# Editing a nanobody against a bacterial DUF1093 protein

The target is a bacterial DUF1093 domain-containing protein, possibly just one domain of it. The site is mostly strands, mixing hydrophobic and polar side chains, plus a few loop residues.

Target sequence: MAYSYTNSKGNTYYLHKKDTQLKNGRTQTIYFFAKTVRDDDSLDSVPAGYQVSESKNGLPVLKKAAG

Starting nanobody: QVQLVESGGGLVQAGGSLRLSCAVSGRTFSVKNVGWFRQAPGKEREFVATIWLSDDDTLYADSVKGRFTISRDTAKNMVFLQMNSLKIEDTALYYCAVNWFARVAVVDSADIYAYWGQGTQVTVSS

Folding the sequences together gives this model.
Amino acid sequence: MAYSYTNSKGNTYYLHKKDTQLKNGRTQTIYFFAKTVRDDDSLDSVPAGYQVSESKNGLPVLKKAAG
Amino acid sequence: QVQLVESGGGLVQAGGSLRLSCAVSGRTFSVKNVGWFRQAPGKEREFVATIWLSDDDTLYADSVKGRFTISRDTAKNMVFLQMNSLKIEDTALYYCAVNWFARVAVVDSADIYAYWGQGTQVTVSS
């Protein structure tokens, strides 16, 4: 079941993960929130070391946890 | 393809203000957000703030929220960081950087930024 976050404006987003190549050829894991679930890319939980926050306009983001 | 030039750094007393500028040039149509990072000697590079260019949405590190404001001038492809109520711990080399991945949730990680400026030094004295 995909992790969901409902922002302060009532919009629900689902967390996804995808590996992608950067311009330098390195593979980078990218996390993203989308309003629909893509089963192949969805995550059940927030990755360790991150917490969910919101941008000024309510976009969910992952921030590194305070350390 | 994209060039970034920071300016506006300098020496300032604690409690003072500085305004940093980031001039973004080249093939800028792919840029999704512009972020500011800083690195003090002996420390890891730290996220400061970002602005999304599509709607001017913003995000700030907790350590600077309420004191720093990120903004931009669309006509000039300039992004600004207004730094108020400066503290000694704000002393660092400040970098701007661009990310071109849409919908990236982790914007406070340096690893997702494709192009970086050379940095501008901010030094806060007591």

Numbering runs sequentially along each chain, without an antibody scheme. The nanobody's CDR2 lies against target residues 55–63, while CDR3 reaches target I30, Y31, Y50 and L62. All structures and binding outcomes here are computed, and none has been measured.

## V107R

Binder V107, in CDR3, only grazes target L62. What does arginine do here?

The modelled interaction gets weaker, and the variant cannot be placed reliably. A long, charged side chain may fit poorly where valine sat.

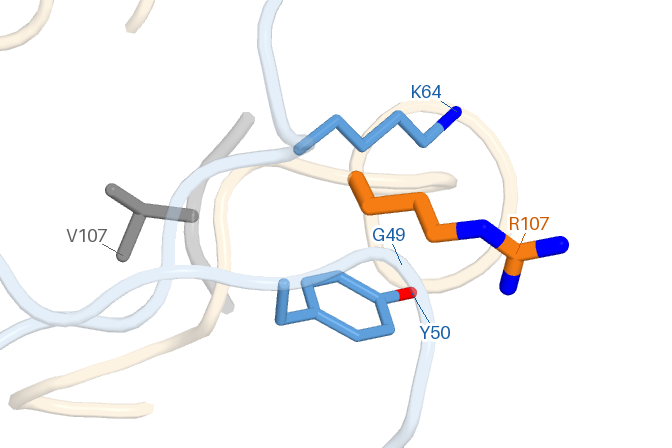
V107R is laid onto the earlier pose near target G49, Y50 and K64, with the old side chain gray, the new orange and target residues blue. Throughout, dashed lines are the polar contacts of just the one model drawn; the text counts only contacts that most of the models share.

## Y115K

Binder Y115, in CDR3, makes no consistent target contact. Does switching to lysine matter?

Predicted affinity is essentially unchanged. Lysine also stays clear of the target, which probably explains the tolerance.

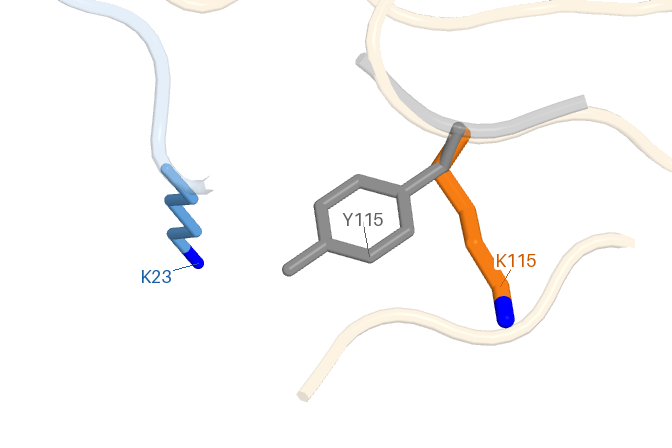
Y115K is shown with target K23.

## W52M/V104Y

Binder W52 rests against target S55, L59 and V61, and binder V104 against target I30. How do methionine and tyrosine compare?

This variant is a poorer predicted binder, with an uncertain pose. Losing the broad tryptophan ring or crowding I30 could each be responsible.

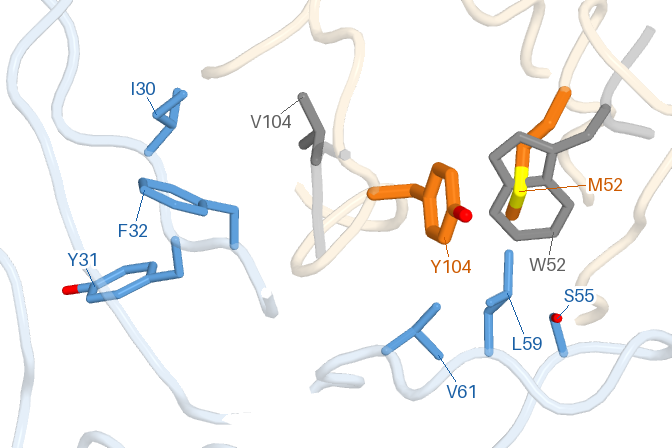
W52M/V104Y is shown with target I30, Y31, F32, S55, L59 and V61.

## W100I/D108L

In CDR3, W100 touches target K23, while D108 touches target K63 and hydrogen-bonds to the K64 backbone. What follows from two aliphatic replacements?

Predicted binding holds level. I100 loses K23, and L108 keeps K63 without the hydrogen bond, suggesting that neither lost contact is essential.

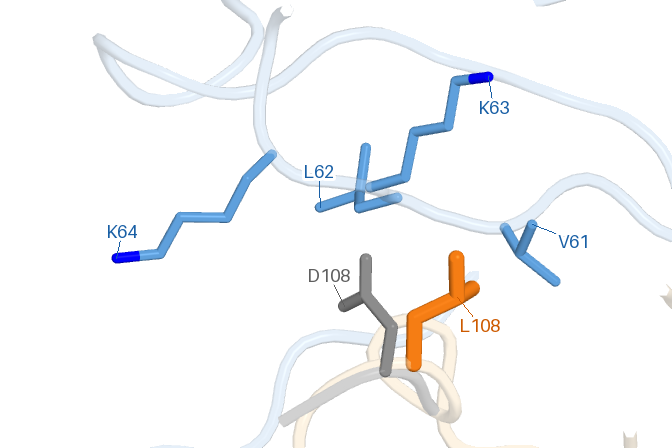
D108L is shown with target V61, L62, K63 and K64.

## D57A

Binder D57, in CDR2, lies against target N57 and hydrogen-bonds to target S55 and the K56 and N57 backbone. Can alanine stand in?

The predicted loss is large, and no dependable pose emerges. Alanine's side chain cannot accept hydrogen bonds, so an anchor on this loop probably disappears.

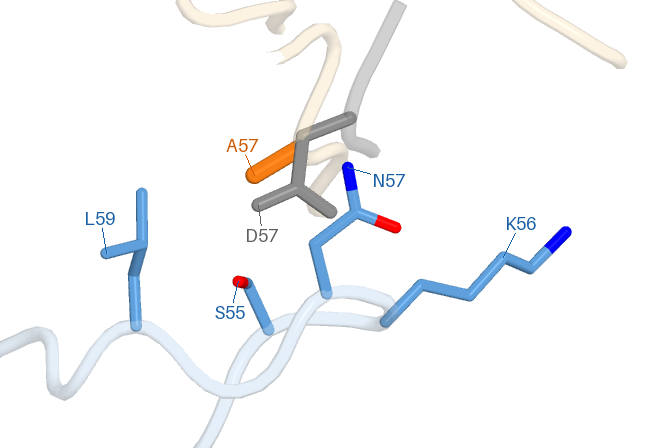
D57A is shown with target S55, K56, N57 and L59.

## V107P/I112T

Binder V107 and I112 brush target L62 and Q28, respectively. What happens with proline and threonine?

The variant is expected to be a weaker binder, and its placement is unclear. Such light contacts do not explain this, though either edit might disturb CDR3's shape.

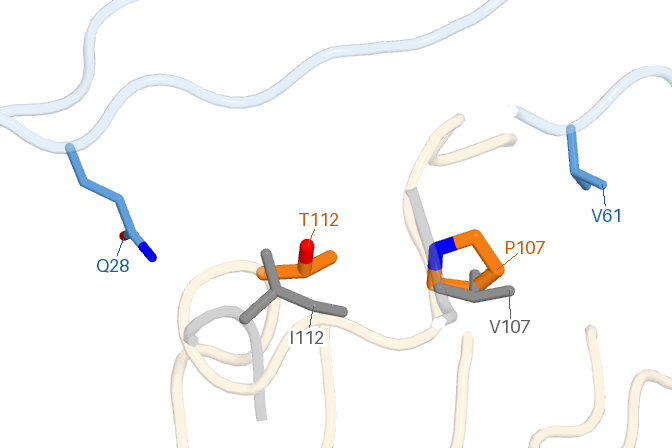
V107P/I112T is shown with target Q28 and V61.

## W52Y/D57P

Binder W52 covers target S55, L59 and V61, while D57 hydrogen-bonds to the S55–N57 stretch. How do tyrosine and proline fare?

Predicted affinity is far lower, with no trustworthy pose. Proline removes the carboxylate, as alanine did, which may suffice; tyrosine's share is unknown.

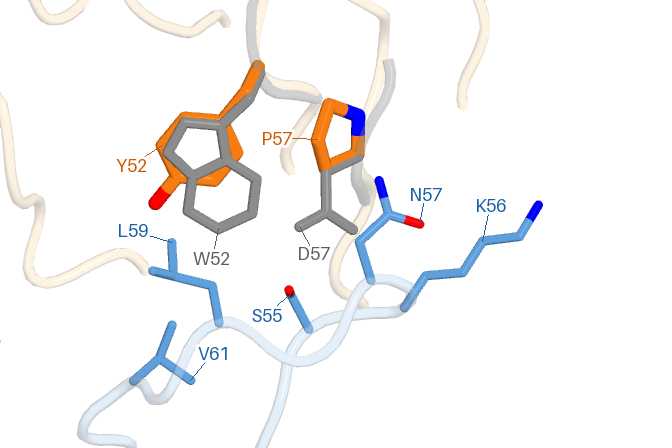
W52Y/D57P is laid onto the earlier pose near target S55, K56, N57, L59 and V61.

## V106T

Binder V106, in CDR3, sits against target Y31, Y50 and L62. What does swapping a methyl for a hydroxyl do?

The modelled interaction gets stronger, making this the best design so far. T106 keeps Y50 and L62 but loses Y31 in this model, and binder D108 loses its hydrogen bond. The contacts do not explain the gain; threonine may preserve valine's fit while suiting a partly exposed spot.

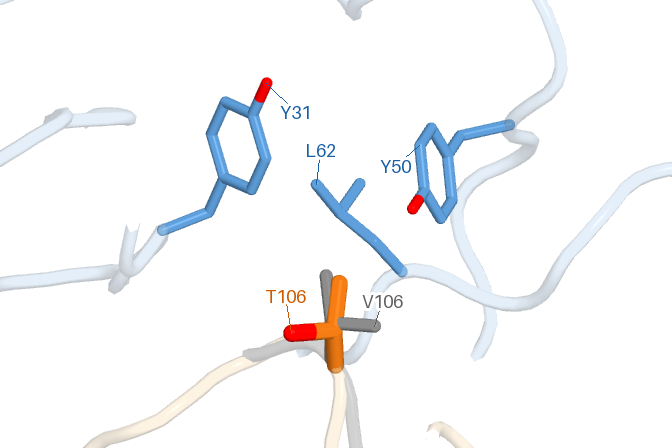
V106T is shown with target Y31, Y50 and L62.

## D111S

The backbone of binder D111, in CDR3, hydrogen-bonds to target R26. Does serine change the picture?

There is no clear predicted gain or loss, so D111 stays. S111 lacks that bond and only skims target L22 and Q28, suggesting the bond contributes little.

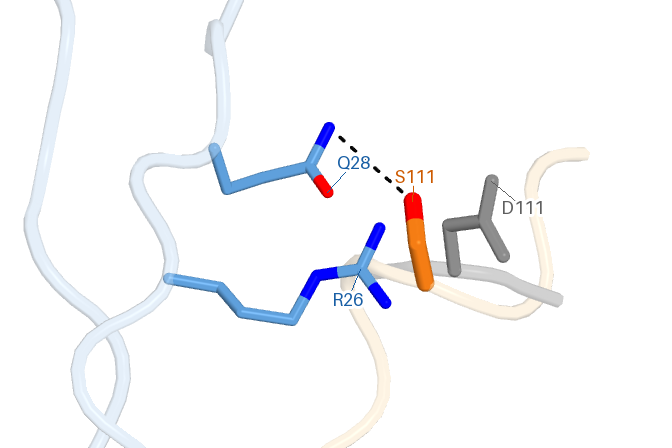
D111S is shown with target R26 and Q28.

## D57Y/D108N

Binder D57 retains its hydrogen bonds, while D108 now only brushes target L62, K63 and K64. What comes of tyrosine and asparagine?

This is a much poorer predicted binder, with no reliable pose. Given D57A, the bulky ring replacing the carboxylate is the likelier cause, though it is not isolated.

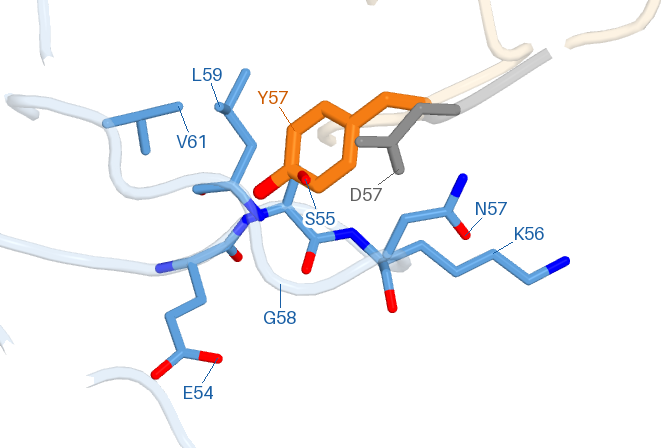
D57Y is laid onto the earlier pose near target E54–L59 and V61.

## W100D

Binder W100 leans on target K23. What does aspartate offer beside this lysine?

Predicted affinity stays about the same, and the edit is not kept. D100 touches K23 without a salt bridge, and binder D108 regains its bond to the K64 backbone. The large ring seems dispensable.

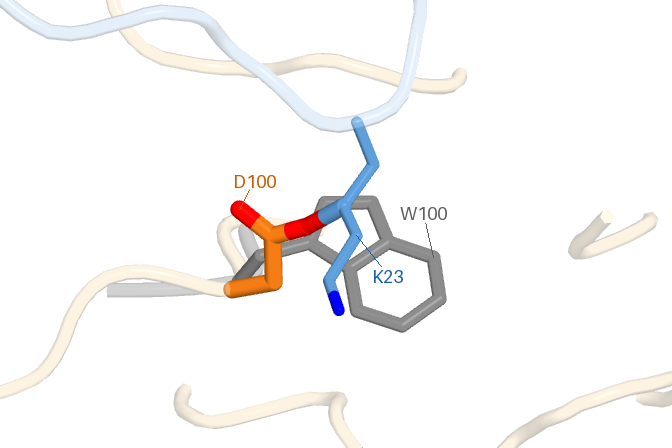
W100D is shown with target K23.

## L59F/D108S

Binder L59, in CDR2, now touches only target V61, and D108 grazes target L62–K64. How do phenylalanine and serine perform?

The pair brings a predicted gain and joins T106 in the best design so far. F59 spreads across target S53, E54, S55, V61 and K63, while S108 remains peripheral. The ring's wider coverage is a plausible cause, although the edits came together.

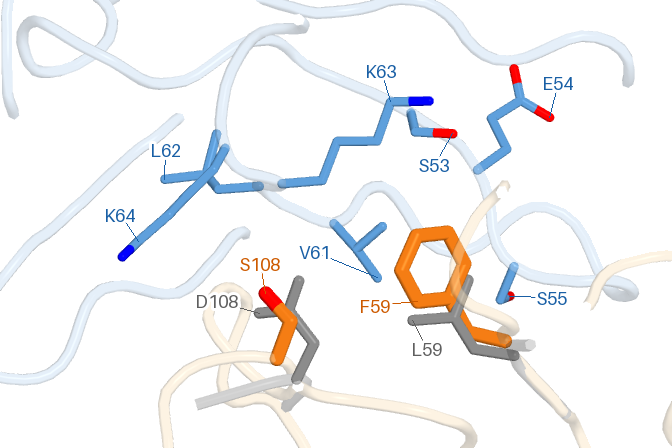
L59F/D108S is shown with target S53–S55 and V61–K64.

## W100L/S109D

In CDR3, W100 touches target K23, and S109 has no lasting target contact. What is the effect of leucine and aspartate?

The variant is expected to be a stronger binder, and both edits carry forward. D109 rests against target Y50 and hydrogen-bonds to it. L100 leaves K23, binder W52 loses target V61, and binder A105 no longer nestles against target Y31. The new bond may drive the gain, but leucine could contribute.

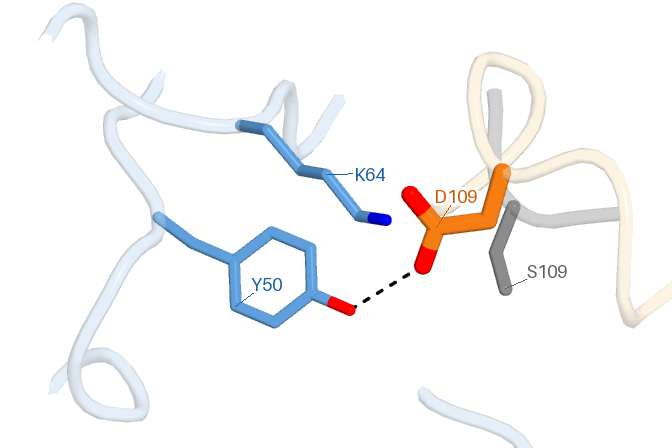
S109D is shown with target Y50 and K64.

## D57Y/S108G

Binder D57 still bonds to target S55–N57, and S108 lightly meets target L62–K64. Where do tyrosine and glycine lead?

The modelled interaction gets much weaker, leaving the pose unresolved. Losing D57's hydrogen bonds is again the likely reason, with glycine's part unknown.

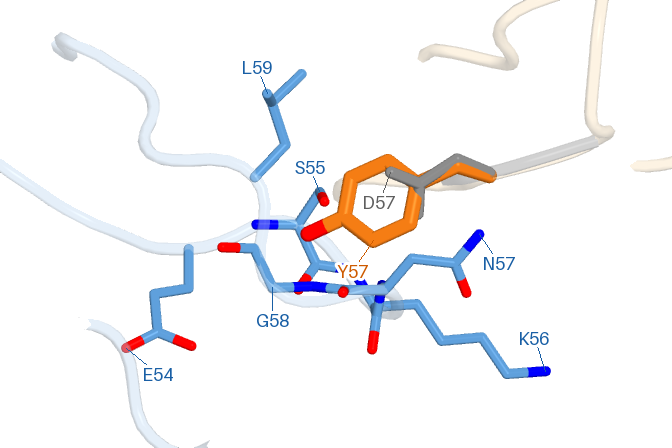
D57Y is laid onto the earlier pose near target E54–L59.

## F59L/T106F

Binder F59 covers target S53–S55 and V61, while T106 touches target Y31, Y50 and L62. What if leucine returns and 106 takes a ring?

Predicted affinity is lower. L59 contacts only V61, and F106 trades Y31 for K63 and K64. Binder D109 leaves Y50 to bond with target Q28, while binder F101 and A105 regain target L22 and Y31. Reduced coverage at 59 or a displaced CDR3 could account for the loss.

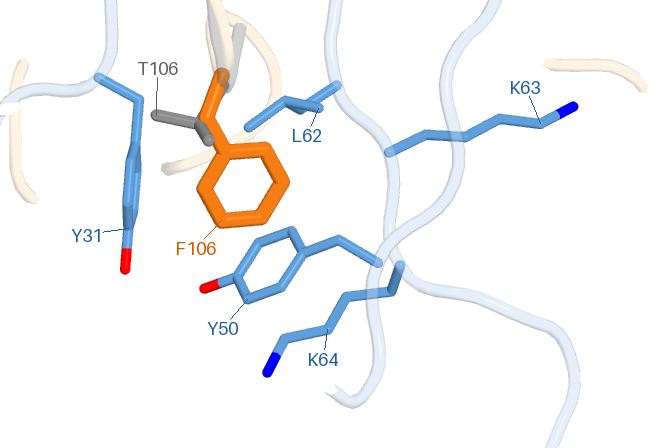
T106F is shown with target Y31, Y50 and L62–K64.

## D57E

Binder D57 hydrogen-bonds to target S55 and the K56 and N57 backbone. How does glutamate, with the same charge and one more carbon, compare?

The result is a large predicted loss, without a dependable pose. Charge alone seems insufficient: the loop probably needs a carboxylate at aspartate's exact reach.

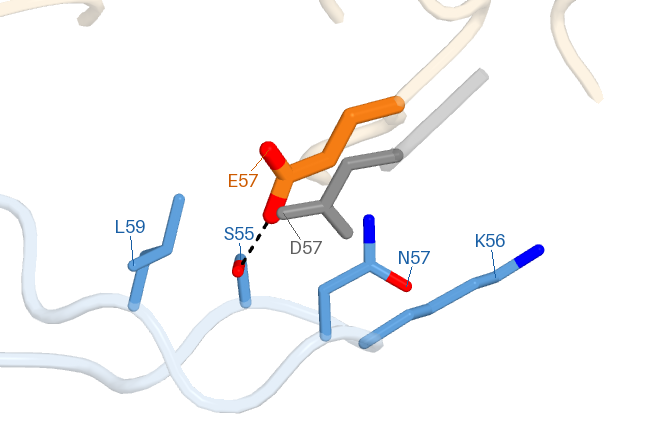
D57E is shown with target S55, K56, N57 and L59.

## What this target wants

The best design overall carries L59F/W100L/V106T/D108S/S109D. It is a far better predicted binder than the start, and its interface is modelled with confidence.

Final nanobody: QVQLVESGGGLVQAGGSLRLSCAVSGRTFSVKNVGWFRQAPGKEREFVATIWLSDDDTFYADSVKGRFTISRDTAKNMVFLQMNSLKIEDTALYYCAVNLFARVATVSDADIYAYWGQGTQVTVSS

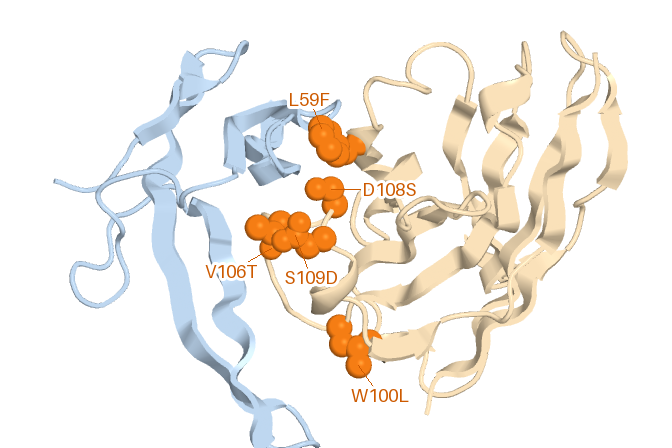
The final complex shows the target in pale blue, the binder in pale orange and the changed side chains as orange spheres.

The predictions most clearly favor aspartate at binder position 57, since every variant replacing it brings a large loss. Nearby, they favor broad rings at 52 and 59 against the surface around target S55, though neither position is edited alone. Binder T58's backbone bond to target K56 and binder D62's salt bridge to target K63 persist but are untested.

In CDR3, binder F101 and V104 supply hydrophobic contact with target I30, and A105 pairs its backbone with target Y31 and L62. The predictions favor compact threonine at 106 and, less certainly, aspartate at 109, both meeting target Y50. Binder positions 100, 108, 111 and 115 appear more forgiving.

Above all, the predictions argue against replacing D57, even with glutamate. They also disfavor arginine at 107 and, on evidence from paired edits only, proline there or aromatic bulk at 104 and 106.